# Mutating a nanobody against a HIT domain-containing protein

The target is a HIT domain-containing protein from Acidaminococcus.

Target sequence: MYCLFCRFVNRELPCRIVYETDQVLAYQDWNQWAELHIIVFPKAHIGLKDKGTAAYQQAVDAMEAAVPEIEKSCGMAKVFQVIRCEREPHITQNLDHFHYHILGSSDPEAQPPTDL

Starting nanobody, numbered sequentially along the chain: QVQLQESGGGLVQAGGSLRLSCTTSGFTDNTGLISWFRQAPGEEREFVGAISIEGGYTNYADSVEGRFTISRDNAKNTFYLQMNSLKTEDTAVYYCARKPIGSIHYDRPESYDVWGQGTQVTVSS

Predicted starting complex, target first:
């Protein structure tokens, strides 16, 4: 099964990387719901079948540690929301890869988009 | 004010190729998407594909992936839909549309605030 995030990790597809460690990759999404729309995900393919495992918990820990570093590296003066997902629907296929959406703005006075 | 106009539609045999153009004006920044939709008679508008206005990222519906390519010119005022290996089921009116920042679903017509008038593509067997 093809996984978009795994293809980003393997550099098979380009993305605008904003933060990266040995364990996680974060990029600016091309379909922006807000001025800053960052997707962060574990480099290991962690899906629904992995819930309850040590690998899943390690991914959660790495992602939670990354969130404030990503907000800082992107200049996110206002954080609207952090949405924690196991997968994201895709037009061409379902994506079963754990990830977060980090939504915000470089403007500390910004208001969230209406449909968030 | 953002304006879009499609051109390049016409009649083509199955297996053939056609390139559509979406001429743009009035953009004030490089944010958002340009997308192509198509509509056959009696059907709803169907997502075909999208490109970021900066021109760096593309996404395609399953039904056209590998056959259609979206690109832009160096002047950033025209986007193209290159359609190869055309099938009779590709017959439709093709529209280009702009999605602003804030709208969530790039595959839904409701997310798009500016539309062209459309151009007819007819694929004969």
């Amino acid at each position: 099964m093809y996984c978009l995030f795994c293809r980003f990790v393997n550099r098979e597809l380009p993305c605008r990387i904003v933060y990266e460690t040995d364990q996680v990759l974060a990029y600016q999404d091309w379909n922006q719901w807000a001025e800053l729309h960052i997707i962060v995900f574990p480099k290991a393919h962690i899906g629904l079948k992995d819930k309850g495992t040590a690998a899943y918990q390690q991914a959660v820990d790495a992602m939670e540690a990354a969130v404030p570093e990503i907000e800082k590296s992107c200049g996110m003066a206002k954080v609207f929301q952090v949405i924690r997902c196991e997968r994201e629907p895709h037009i061409t296929q379902n994506l079963d890869h754990f990830h977060y959406h980090i939504l915000g703005s470089s403007d500390p006075e910004a208001q969230p988009p209406t449909d968030l | 004010q953002v304006q879009l106009q499609e051109s390049g539609g016409g009649l083509v045999q199955a297996g053939g190729s056609l390139r559509l153009s979406c001429t743009t004006s009035g953009f004030t920044d490089n944010t958002g998407l340009i997308s192509w939709f198509r509509q056959a008679p009696g059907e709803e508008r169907e997502f075909v594909g999208a490109i970021s206005i900066e021109g760096g990222y593309t996404n395609y519906a399953d039904s056209v992936e590998g056959r259609f390519t979206i690109s832009r010119d160096n002047a950033k005022n025209t986007f193209y839909l290159q359609m190869n290996s055309l099938k009779t089921e590709d017959t439709a009116v093709y529209y280009c549309a702009r999605k602003p920042i804030g709208s969530i679903h790039y595959d839904r017509p409701e997310s798009y605030d500016v539309w062209g008038q459309g151009t007819q593509v007819t694929v004969s067997s």

Every structure and effect described here is a prediction, and none rests on a binding measurement.

## Trial 1: D107L

Binder D107, in CDR3, has no lasting contact with the target. With D107L, predicted binding is essentially unchanged, and the starting design remains the baseline. Leucine finds no partner either, which probably explains why removing the charge matters little, despite small contact shifts elsewhere.

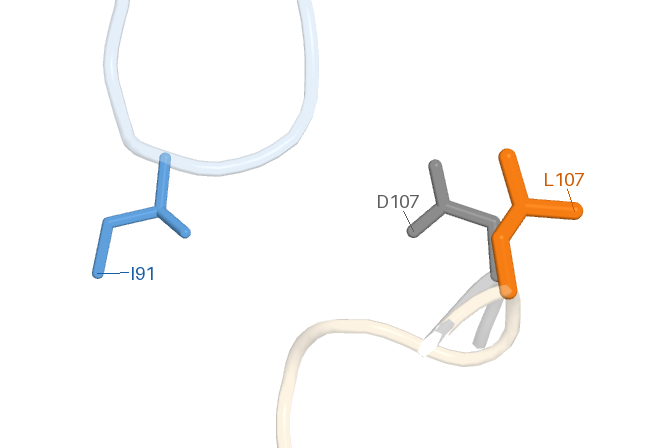
D107L with target I91, showing the old side chain in gray, the new one in orange and the target in blue. These views use one predicted model apiece and draw its polar contacts as dashes; the discussion ignores those that don't recur across predictions.

## Trial 2: G102K

G102K replaces a CDR3 glycine whose backbone hydrogen-bonds to the backbone of target Q32. The variant is predicted to bind worse and is dropped. It cannot be placed reliably on the target, so its contacts are unknown. Such a close approach between backbones may leave little room for a side chain.

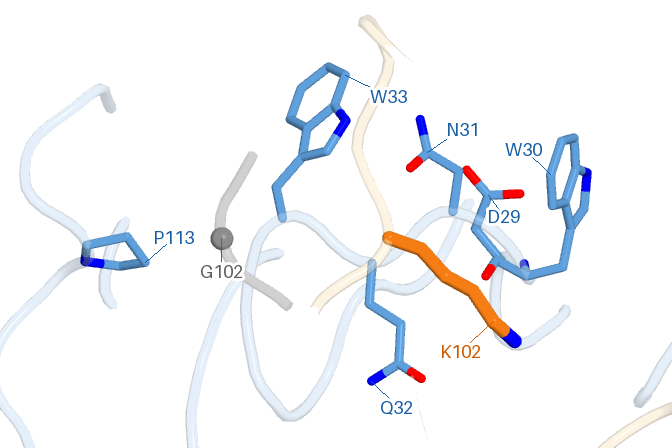
G102K laid onto the baseline pose, with target D29 through W33 and P113.

## Trial 3: I104P

Binder I104, in CDR3, rests against target W33 and D115, and its backbone hydrogen-bonds to target N31 and W33. I104P is computed to be unfavorable, so isoleucine stays. No dependable pose emerges, but proline restricts the backbone and lacks an amide hydrogen, either of which could disturb this loop.

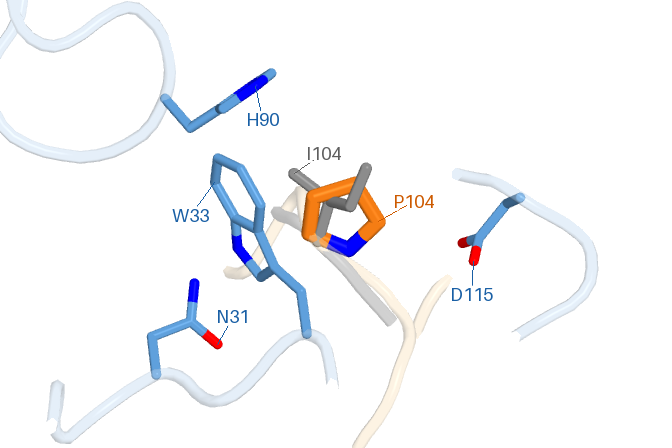
I104P with target N31, W33, H90 and D115.

## Trial 4: S103K

S103K changes a CDR3 serine that only grazes target N31, Q32, W33 and D115. The modelled interaction gets stronger, and the mutation joins the baseline. Lysine forms a salt bridge with target D115, probably helping because its long, positive side chain reaches a carboxylate that serine hardly engages. The backbone bond of binder G102 also moves from target Q32 to W33.

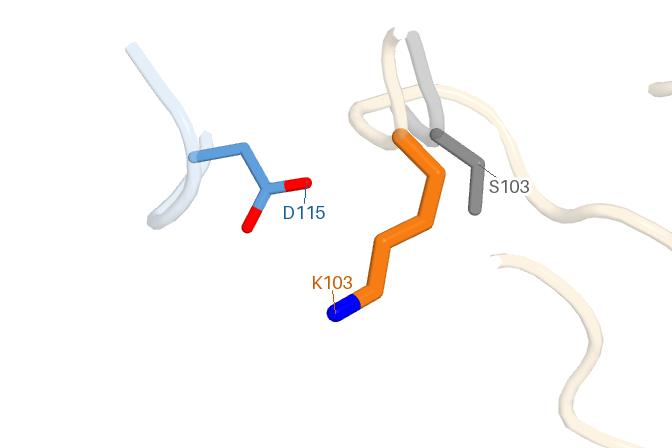
S103K with target D115.

## Trial 5: G55F and Y57V

Both mutations lie in CDR2, where G55 has no consistent target contact and Y57 lies against target W30. The pair is predicted to bind far better, and both are carried forward.

F55 now packs against target R16, Q28 and Q32, while V57 keeps the contact with W30. Binder S52 also meets W30, and binder E54 and the backbone of binder G32 gain hydrogen bonds to target Q32. The new ring plausibly covers unused surface while the smaller valine lets the loop settle, but this trial cannot divide the credit.

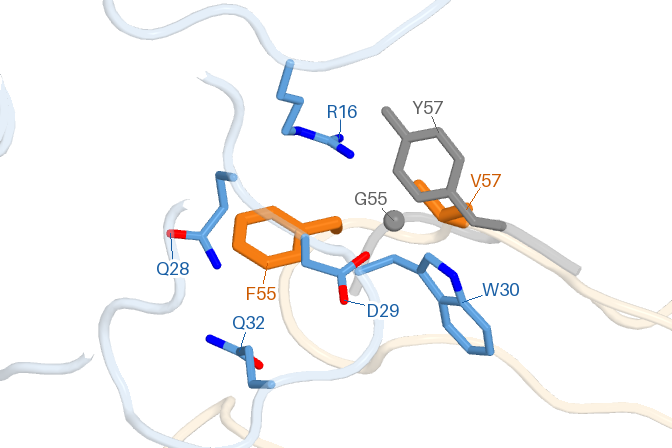
G55F and Y57V with target R16, Q28, D29, W30 and Q32.

## Trial 6: S52F and G102N

S52F alters a CDR2 serine touching target W30, and G102N alters the glycine bonded to the backbone of target W33. Together they underperform badly in silico and are discarded. The model yields no trustworthy pose. Both add bulk where the chains meet, so crowding at either site is possible.

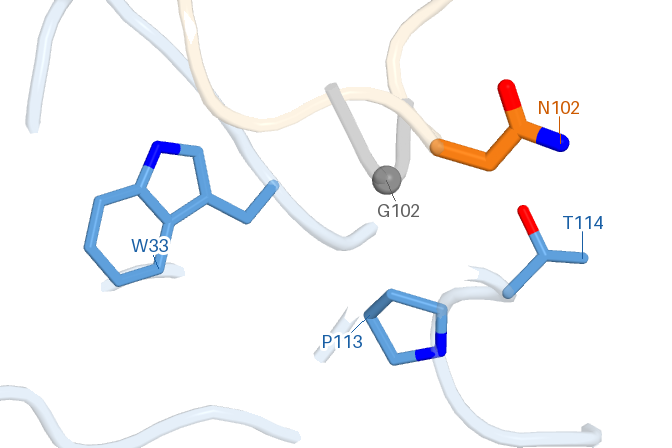
G102N with target W33, P113 and T114.

## Trial 7: I104P

In the current baseline, binder I104 contacts target W33 and makes a backbone hydrogen bond to target N31. With I104P here, the modelled interaction gets weaker, and the baseline stands. Proline keeps both contacts and adds one with target H90, but binder G32 loses its bond to target Q32. The rigid ring may subtly change how the nanobody sits.

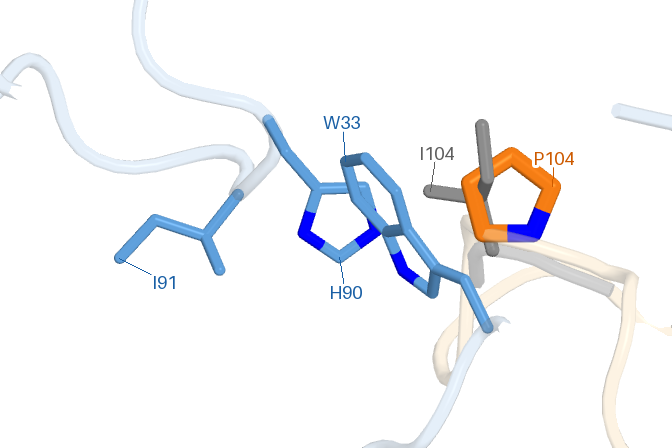
I104P with target W33, H90 and I91.

## Trial 8: G102Y

G102Y puts an aromatic ring on the CDR3 residue that pairs with the backbone of target W33. It is computed to be unfavorable and is not kept. Tyrosine reaches target P113 and D115, but the backbone pairing disappears. Binder K103 also stops packing against D115, and binder G32 loses its bond to target Q32. The added surface apparently cannot replace the close fit that glycine allows.

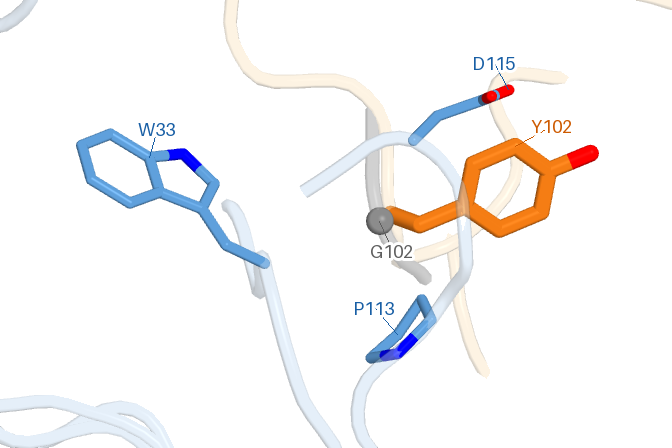
G102Y with target W33, P113 and D115.

## Trial 9: T31Y

Binder T31, in CDR1, only brushes target Q32. T31Y outperforms the baseline in silico and is adopted. Tyrosine lies against target E35, suggesting that its longer side chain extends the interface to a spot beyond the reach of threonine.

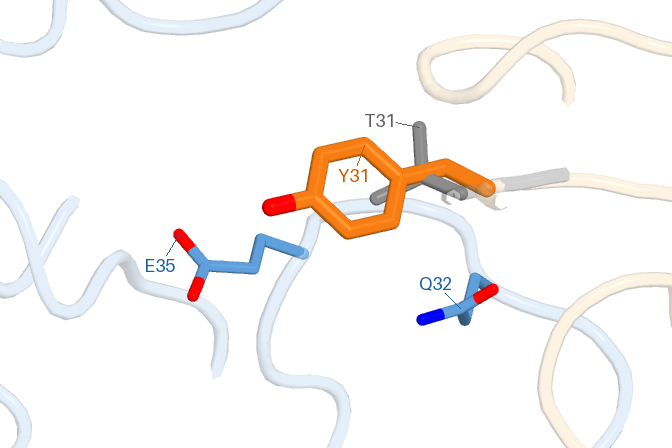
T31Y with target Q32 and E35.

## Trial 10: Y31S and I104L

Y31S removes the ring resting on target E35. I104L reshapes a side chain that now touches target W33, I91 and L116. The variant is predicted to bind far worse, and neither mutation is kept.

Serine has no stable contact. Leucine retains the backbone bonds and W33 packing but loses I91 and L116, while binder G32 and E54 lose their bonds to target Q32. Poorer packing in both loops may contribute, in unknown proportions.

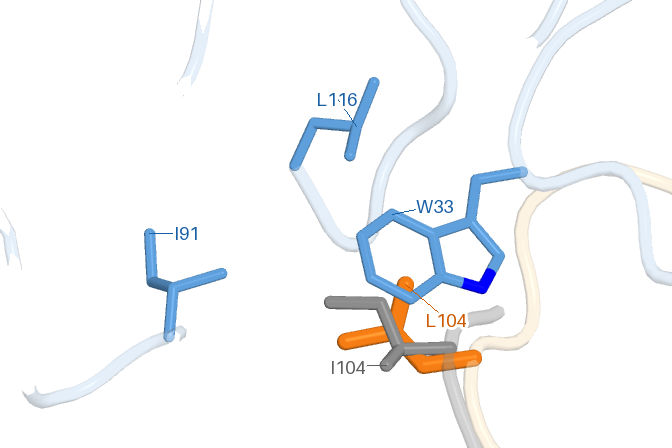
I104L with target W33, I91 and L116.

## Trial 11: Y31F and G102A

Y31F takes the hydroxyl off the ring beside target E35, and G102A adds a methyl group where CDR3 meets the backbone of target W33. The modelled interaction gets much weaker, leaving the baseline as it is. There is no reliable pose to inspect. Earlier results at binder position 102 make alanine a suspect, but the missing hydroxyl could matter too.

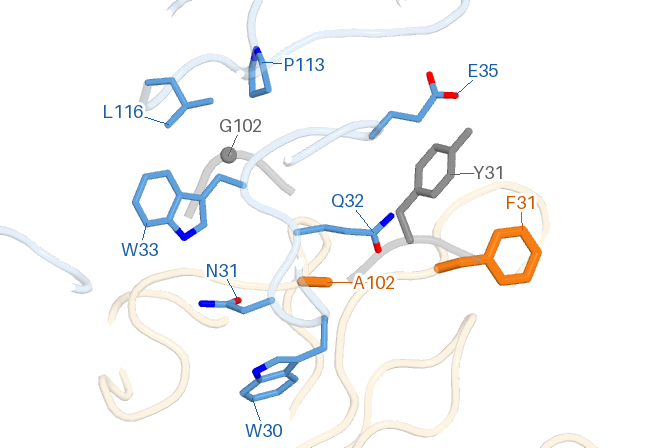
Y31F and G102A laid onto the baseline pose, with target W30 through W33, E35, P113 and L116.

## Trial 12: I104P

I104P is now tested with binder Y31 present, where isoleucine packs against target W33, I91 and L116 and bonds through its backbone to target N31 and W33. The mutation underperforms in silico and is set aside. Proline keeps only the N31 bond and the W33 packing. Its cost in three backgrounds suggests that both the shape and the backbone of isoleucine suit this site.

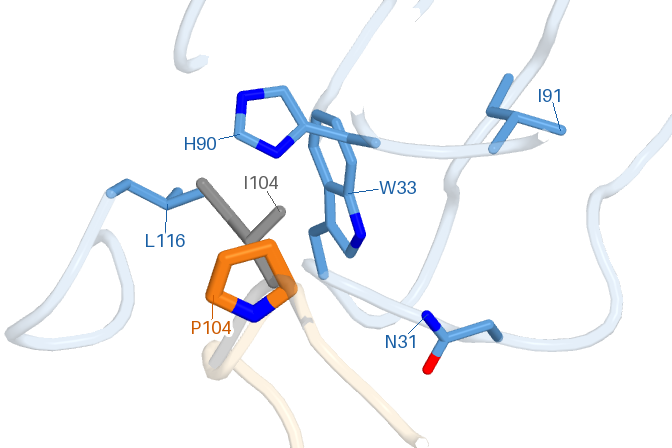
I104P with target N31, W33, H90, I91 and L116.

## Trial 13: F55Y

Binder F55 sits against target R16, Q28 and Q32, with a backbone hydrogen bond to R16. F55Y, which adds a hydroxyl, is predicted to bind worse, so phenylalanine stays. Tyrosine keeps the packing and gains a hydrogen bond to Q28, but the R16 bond is gone. The new bond may not repay that loss and the cost of stripping water from the hydroxyl.

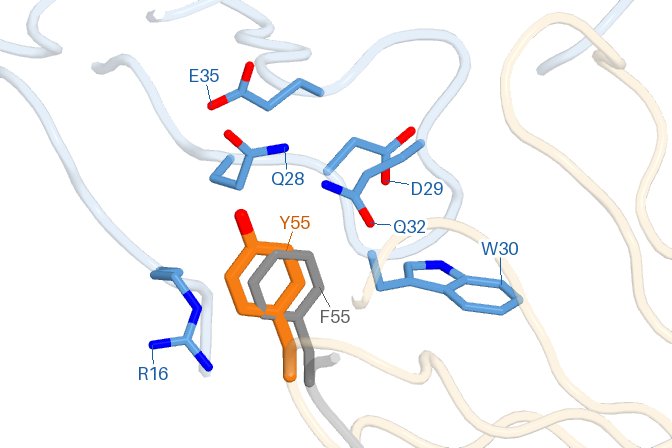
F55Y with target R16, Q28, D29, W30, Q32 and E35.

## Trial 14: V57Y

V57Y restores the starting residue at a CDR2 position that contacts target W30. The reversal is computed to be unfavorable, and valine is retained. Tyrosine still touches W30, but binder F55 loses its backbone bond to target R16. This isolates a predicted benefit of valine in the present baseline, perhaps because its compactness lets the neighboring backbone approach the target.

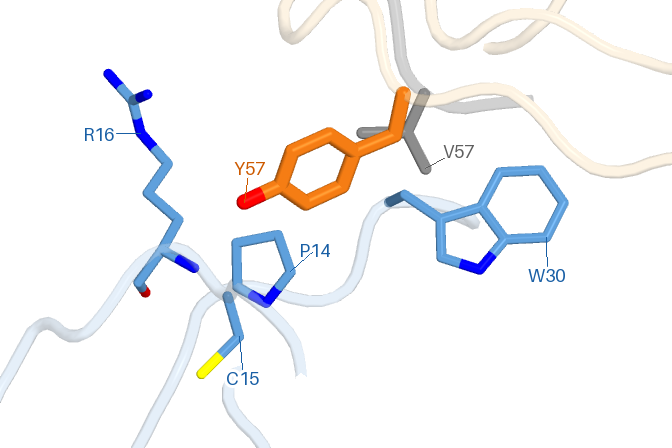
V57Y with target P14, C15, R16 and W30.

## Trial 15: N30F and I104W

N30F changes a CDR1 residue in marginal contact with target Q32, while I104W enlarges the side chain facing target W33, I91 and L116. The pair is predicted to bind much worse and is dropped. Its placement is too uncertain to assign contacts. Tryptophan may overfill the space around position 104, although N30F could also be responsible.

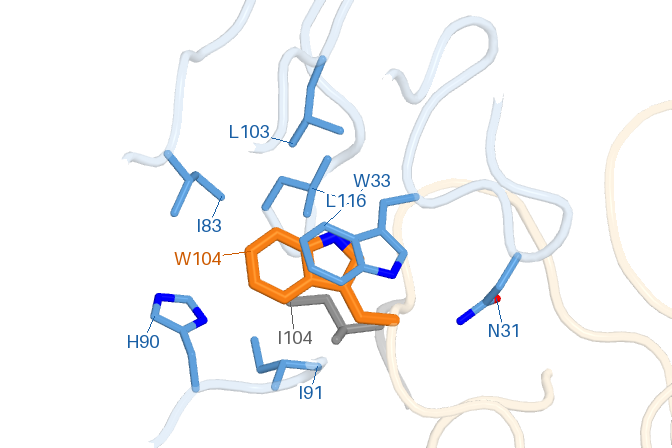
I104W laid onto the baseline pose, with target residues including N31, W33, I91 and L116.

## Trial 16: Y31V and N59E

Y31V shortens the CDR1 side chain touching target E35, and N59E puts a negative charge on a CDR2 residue beside target W30. The combination is computed to be strongly unfavorable and is not adopted.

Valine loses E35 and only skims target Q32, and binder G32 no longer bonds to Q32. E59 still contacts W30, which binder F55 now touches too. Losing the tyrosine ring is a plausible cause, but a charge against the target's indole could also be costly.

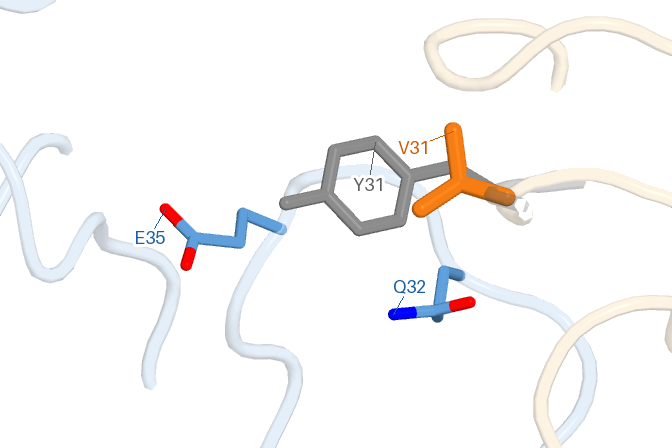
Y31V with target Q32 and E35.

## The resulting design

The best design carries T31Y, G55F, Y57V and S103K, and is predicted to bind far better than the start, with a confidently modelled interface.

Final sequence: QVQLQESGGGLVQAGGSLRLSCTTSGFTDNYGLISWFRQAPGEEREFVGAISIEFGVTNYADSVEGRFTISRDNAKNTFYLQMNSLKTEDTAVYYCARKPIGKIHYDRPESYDVWGQGTQVTVSS

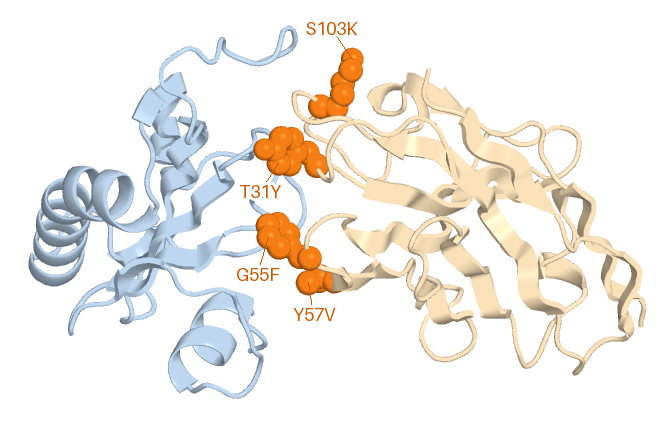
The whole final complex, with the target in pale blue, the binder in pale orange and side chains that differ from the start as orange spheres.

## What this target wants from a binder

The predictions favor a binder that surrounds target W30 and hydrogen-bonds along target N31 to W33. Binder L33, A50, S52, V57, N59 and Y106 pack around W30, while binder G32, E54, K99, G102 and I104 supply the hydrogen bonds. Binder I101 adds packing against target Q32, A34 and P113. Many of these positions are never varied, so their preferences remain open.

In CDR3, the models prefer glycine at 102 for close backbone pairing, a positive lysine at 103 for target D115, and a branched, hydrophobic isoleucine at 104 for target W33, I91 and L116. In CDR2, they prefer phenylalanine at 55, against target R16, Q28 and Q32, with a compact valine at 57. In CDR1, they favor tyrosine at 31, reaching target E35.

The predictions argue against large side chains at binder position 102, proline at 104, and tyrosine at 55 or 57. Smaller substitutions at 102, leucine or tryptophan at 104, replacements for Y31, and N30F, S52F and N59E all fare poorly in pairs, so their individual costs are uncertain.